Side-chain substitutions in a minibinder against an AAA domain protein

The binder covered a largely hydrophobic, helical surface of the target, an AAA domain protein from an uncultured bacterium, with charged and polar residues along its edges. All structures and binding effects described here were computed, not measured.

Target sequence: MKLLLGFIGEINSGKDTAAEYLVNKYGAYHIRQSHILDEILGVLGIEVSRRNEIDLGMALRSAFGADTVGKAVEKRLKQSDADIRVVQGIRFQEEFDIIQGMGAKMVYITAPSDMRYERSNKRREKSDDGQQTFTEFTATEKTEPTEVGIPMLGAQADVRICNDGDLDHLYQQLEQLIHGKSNEKN

Starting binder, 70 residues: HDSDDDRDERRRRRRRLEQREPQFIPFVRRFFARKGEDAGSGDDDDDEDEEIRRKARAFMEYYEENMMDQ

The first binder helix laid F24, F27, F31 and F32 across target L44, I46, L56, A59, L60, A63 and F64. The second placed F59, Y62, Y63 and M67 against target E39, I40, V43, L60, F64, T68 and A72. Each candidate was compared with the baseline, the best design to that point. Residues belong to the binder unless identified as the target's.

(1) In simulations of the complex, V28L/K55I/Y63I was predicted to bind far less favorably than the baseline. No reliable pose emerged. V28 and K55 had both touched target L44, with K55 hydrogen-bonding to its backbone, and Y63 had rested on target F64. Isoleucine offers neither a side-chain hydrogen bond nor a ring, so either loss may have mattered.

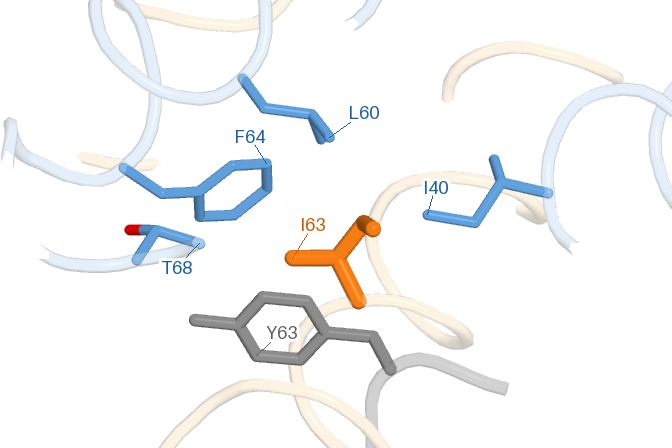
Y63I beside target I40, L60, F64 and T68, with the old side chain in gray, the new in orange and target residues in blue. The close-ups each come from a single predicted structure, whose polar contacts are dashed; the discussion ignores those that don't recur across predictions.

(2) Against the target, F24M/E64D/Q70E was predicted to perform worse than the baseline. M24 still met target F64, D64 grazed target K75 as E64 had, and position 70 lost its faint contact with that lysine. A flexible methionine may fit against a phenylalanine less well than another ring, but the contacts gave no clear explanation.

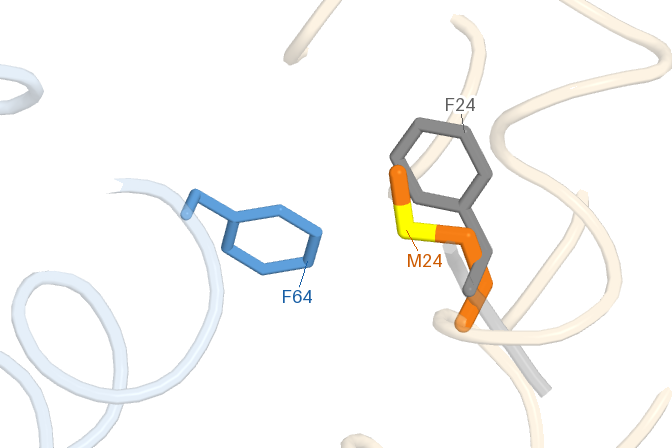
F24M next to target F64.

(3) R20M/P26A/E50A/Y63F yielded a tighter predicted binder than the baseline. F63 kept target F64 and added T68, while V28 loosened from target L44. The other three positions made no lasting target contact, although replacing a proline with alanine could steady the first helix. No single substitution could be credited, and all four were carried forward.

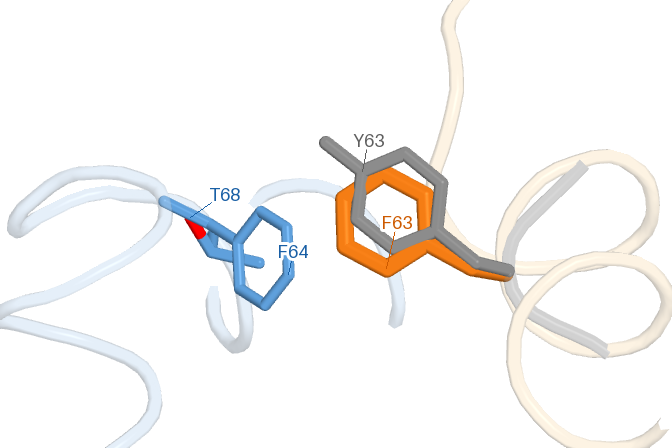
Y63F with target F64 and T68.

(4) The binder with F27I/V28W/E65Y/M68W was expected to bind far less avidly than the baseline. F27 had spanned target L56, A59, L60, A63 and F64, whereas the shorter I27 missed L56 and L60. W28 reached target L44, but F32 and K55 lost their packing and hydrogen bond there, respectively, suggesting crowding. Y65 kept a backbone hydrogen bond to target K75, and W68 lost one.

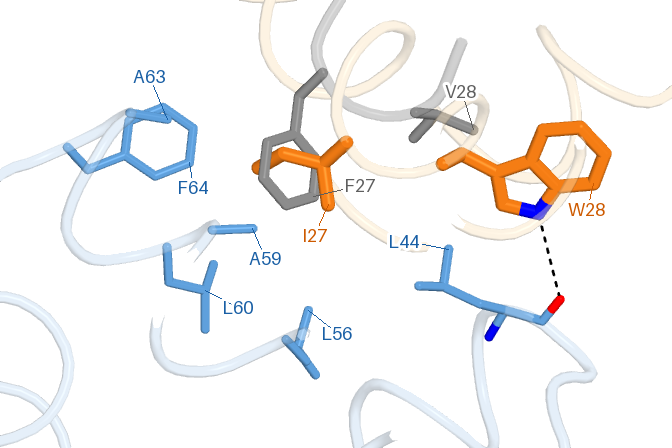
F27I/V28W among target L44, L56, A59, L60, A63 and F64.

(5) In the presence of D2E/Y62F/F63Y, modelled binding appeared essentially unaffected, and the baseline stood. F62 gave up hydrogen bonds to target E39 and R76 but still lay against target E39, I40 and V43, suggesting that the ring mattered more than its hydroxyl. Y63 kept target F64 and lost T68. Position 2 remained off the interface.

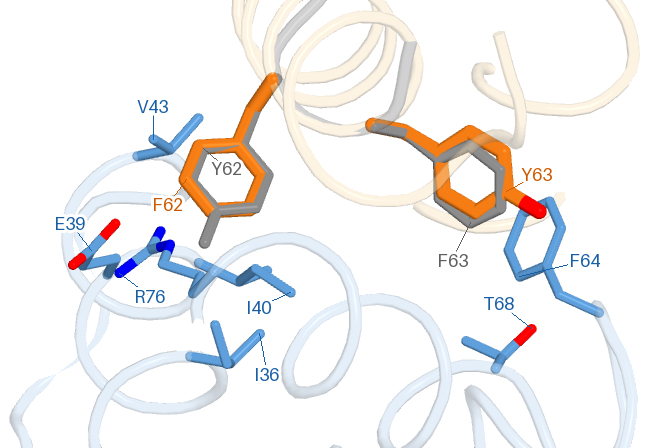
Y62F/F63Y with target E39, I40, V43, F64, T68 and R76.

(6) When F24Y/F31Y/F59Q was introduced, predicted binding was greatly weakened. The complex had no dependable pose. F24 had contacted target F64, F31 target I46, D55, L56 and A59, and F59 target I40, L60 and F64. All three replacements brought polar groups to mostly nonpolar sites, where shedding water may have been costly.

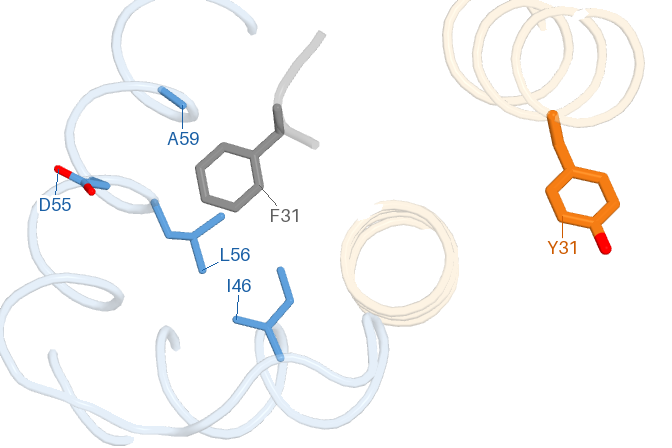
F31Y, laid onto the baseline pose, with target I46, D55, L56 and A59.

(7) In simulations, F32V/K55R/F63L was predicted to bind less favorably than the baseline. R55 reproduced the lysine's packing and hydrogen bond at target L44. However, V32 lost target L44 and only brushed I46, while L63 left target F64 and T68. The smaller side chains probably fell short of the surface, even though F31 and F59 gained contact with target L44.

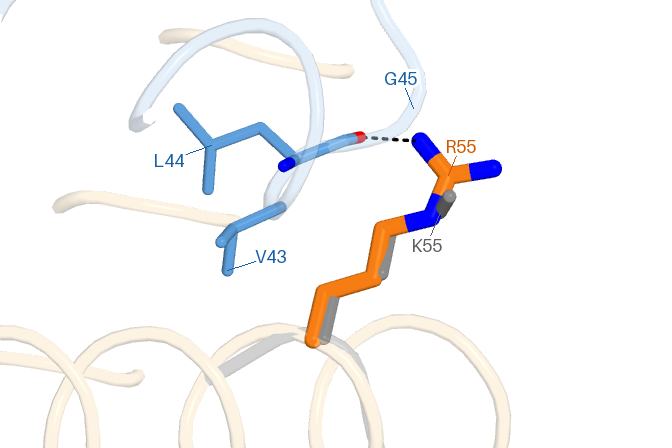
K55R near target V43, L44 and G45.

(8) Against the target, F31M/F32Y/E65Q was predicted to perform on par with the baseline and was not retained. M31 kept target I46 and L56 but lost D55 and A59. Y32 stayed on target I46 and hydrogen-bonded to the backbone of target L44 as K55 lost that bond, a possible compensation. Q65 preserved the backbone bond to target K75, which needs no particular side chain.

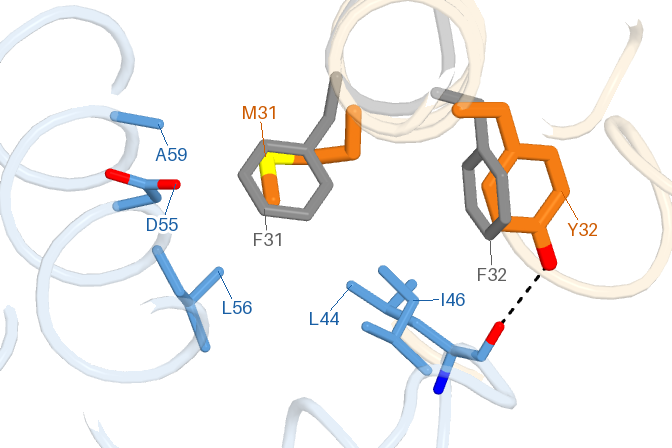
F31M/F32Y with target L44, I46, D55, L56 and A59.

(9) F32L/Y62R/M68R gave a far looser predicted binder than the baseline. It could not be placed with confidence. F32 had covered target L44 and I46, and M68 had bonded to target K75 through its backbone. Arginine at 62 removed the ring from target I40 and V43 and could have put a positive charge near target R76, one plausible cause.

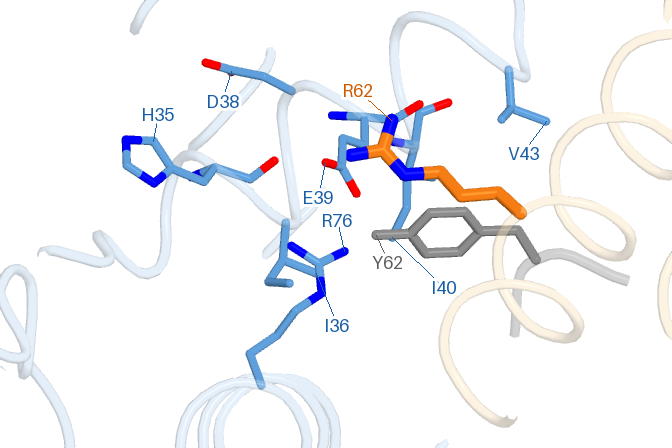
Y62R, laid onto the baseline pose, with target E39, I40, V43 and R76.

(10) The binder with F24V/E64Y/N66L was expected to bind far less avidly than the baseline. V24 still touched target F64, Y64 made no lasting contact, and L66 settled against target A72 and R76, which N66 had only grazed. Meanwhile Y62 lost target V43, M67 lost target I40, and M68 lost its bond to target K75. The second helix may have shifted, or the ring at 24 may have been missed.

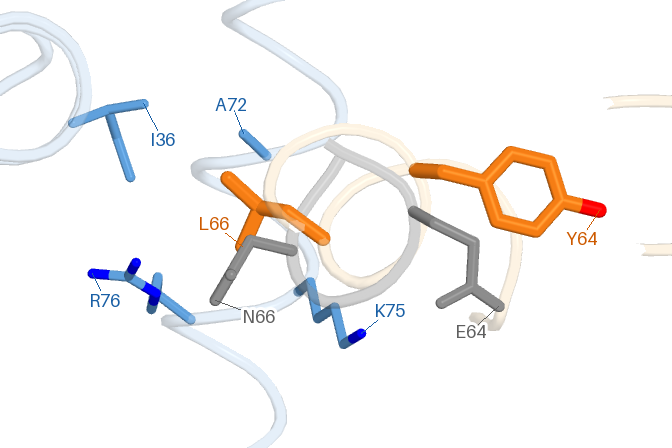
N66L/E64Y near target I36, A72, K75 and R76.

(11) In the presence of A58W/Y62R/M68D, modelled binding appeared sharply diminished. No credible pose was found. A58 had just reached target V43, where tryptophan might not fit, and D68 added a charge where the backbone had met target K75. The recurrence of Y62R cast further suspicion on it without isolating it.

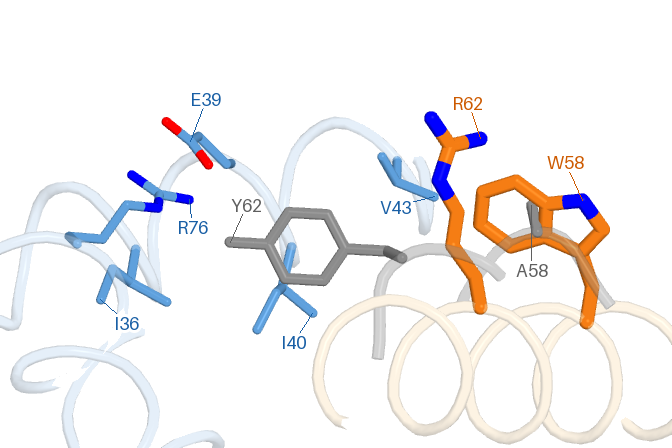
Y62R/A58W beside target I36, E39, I40, V43 and R76.

(12) When F59L/D69P/Q70D was introduced, predicted binding was essentially unchanged, so the baseline remained. L59 only skimmed target I40 and V43, but F63 gained target L60, perhaps covering for the lost ring. P69 grazed target K75, and D70 formed a salt bridge with it, without net benefit.

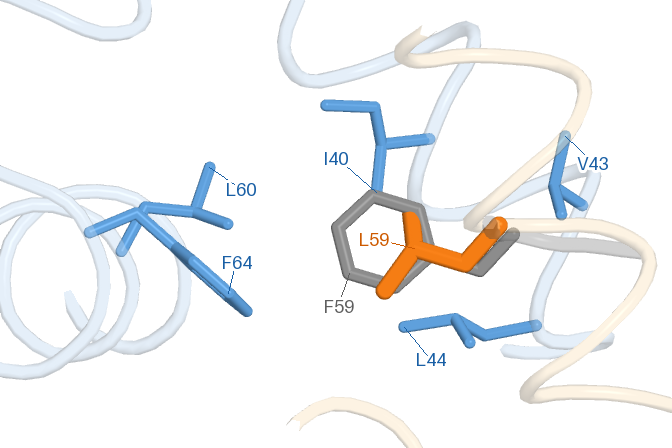
F59L among target I40, V43, L44, L60 and F64.

(13) In simulations, R14A/F59L/M67I/D69P was predicted to bind about as favorably as the baseline and was set aside. L59 kept only target I40, and F63 again picked up target L60. I67 exchanged target I40 for K71 while holding T68 and A72. Positions 14 and 69 lay off the interface. Aliphatic side chains thus seemed adequate at 59 and 67.

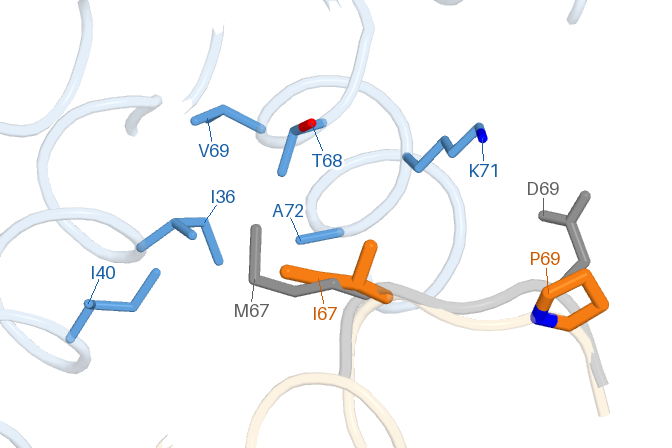
M67I/D69P with target I40, T68, K71 and A72.

(14) Against the target, F27Y/E65A/M67I was predicted to perform far worse than the baseline. Y27 retained target L56 and A59 but lost L60, A63 and F64, and Q23 also came away from the target. A65 kept its backbone bond, and I67 touched only target T68. Since M67I had been tolerated in candidate 13, a hydroxyl at the nonpolar site around 27 was the likelier cause.

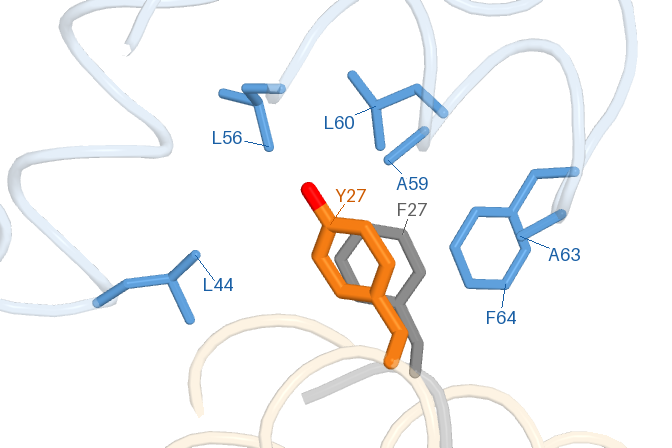
F27Y against target L56, A59, L60, A63 and F64.

(15) E37S/F59S/D69T/Q70E produced a far looser predicted binder than the baseline. S59 touched target L44 instead of I40, L60 and F64. S37 and E70 made no lasting contact, and T69 merely grazed target K71. Small, polar serine probably left hydrophobic space unfilled, consistent with the tolerance of leucine and the poor showing of the glutamine variant.

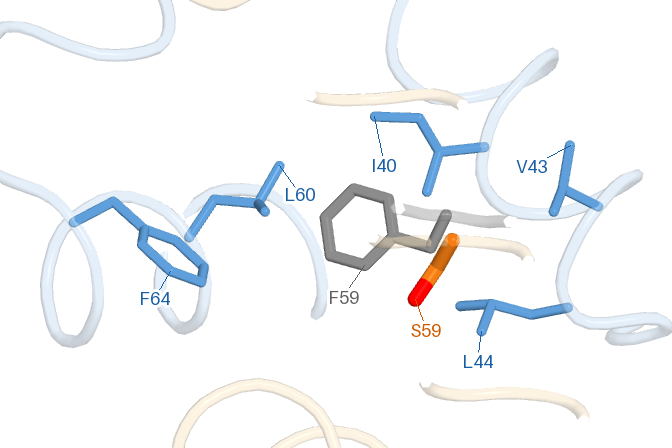
F59S among target I40, V43, L44, L60 and F64.

(16) The binder with D8R/E37L/I52A/F63Y was expected to bind about as avidly as the baseline, which was kept. L37, in the connecting loop, made a new contact with target I46, and K35 gained packing against target D55. Y63 again lost target T68, while positions 8 and 52 stayed clear of the target. Either ring appeared acceptable at 63.

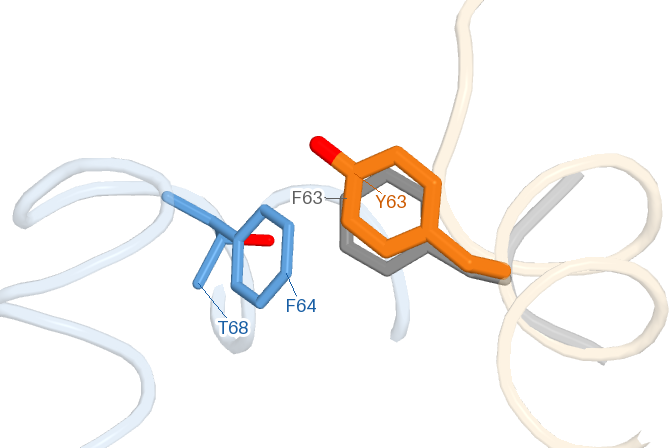
F63Y with target F64 and T68.

(17) In the presence of F63G/N66A/M67Y, modelled binding appeared greatly diminished. The pose was unresolved. Glycine removed the ring that had covered target F64 and T68 and may have destabilized the helix. Tyrosine might also have crowded the space M67 had occupied between target I40, T68 and A72. N66 had made only glancing contacts.

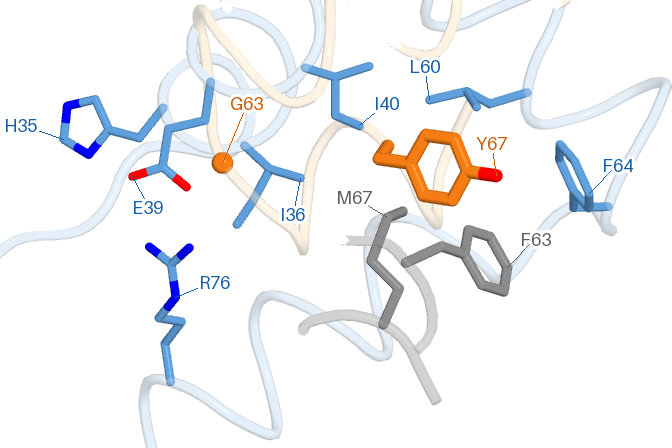
M67Y/F63G, laid onto the baseline pose, with target I40, L60, F64 and R76.

(18) When E18K/R34V/E37L was introduced, predicted binding was improved, and all three substitutions were kept. L37 lay against target I46, which the glutamate had not engaged, V28 regained target L44, and K35 packed against target D55. Positions 18 and 34 made no lasting contact. Leucine suited this nonpolar edge, but it had made the same contact in candidate 16 without net gain, so it could not take sole credit.

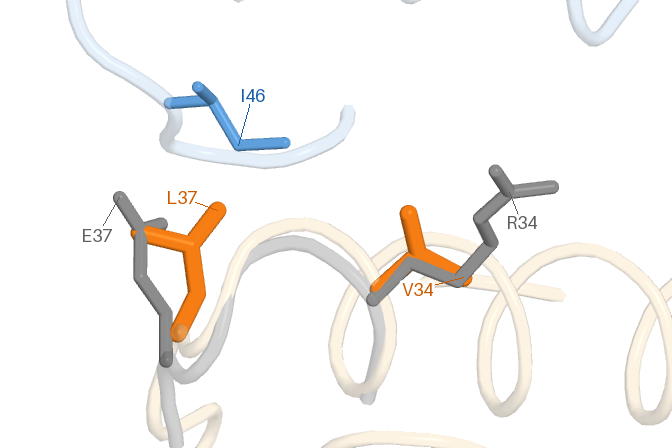
E37L/R34V near target I46.

The best design overall was candidate 18, carrying E18K/R20M/P26A/R34V/E37L/E50A/Y63F. It had a confidently modelled interface and was predicted to bind far better than the starting design.

Final binder: HDSDDDRDERRRRRRRLKQMEPQFIAFVRRFFAVKGLDAGSGDDDDDEDAEIRRKARAFMEYFEENMMDQ

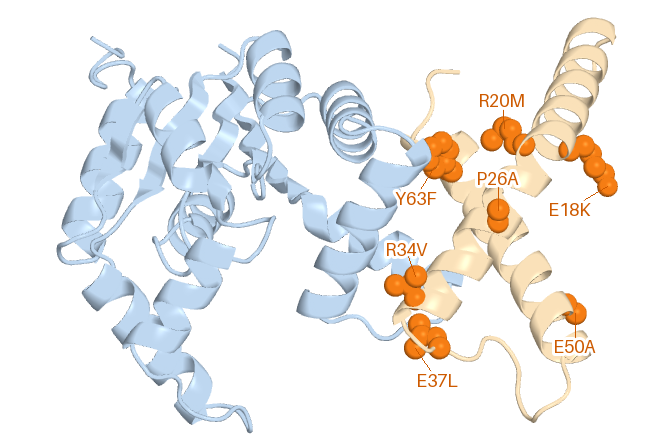
The final complex, with the target in pale blue, the binder in pale orange and side chains that differ from the start as orange spheres.

Although substitutions were always tested in groups, the predictions favored broad hydrophobic coverage of target I40, L44, I46, L56, L60 and F64. They favored phenylalanine at 24 and 27, phenylalanine or tyrosine at 32, 62 and 63, and substantial nonpolar side chains at 31 (phenylalanine or methionine), 59 (phenylalanine or leucine) and 67 (methionine or isoleucine). At the rim, the best design placed L37 on target I46, paired K35 with target N52 and D55, and bonded K55 to the backbone of target L44. On these predictions, the changes to avoid were shrinking or adding a hydroxyl to F27, placing a polar residue at 59 or arginine at 62, and removing the ring at 24, 32 or 63.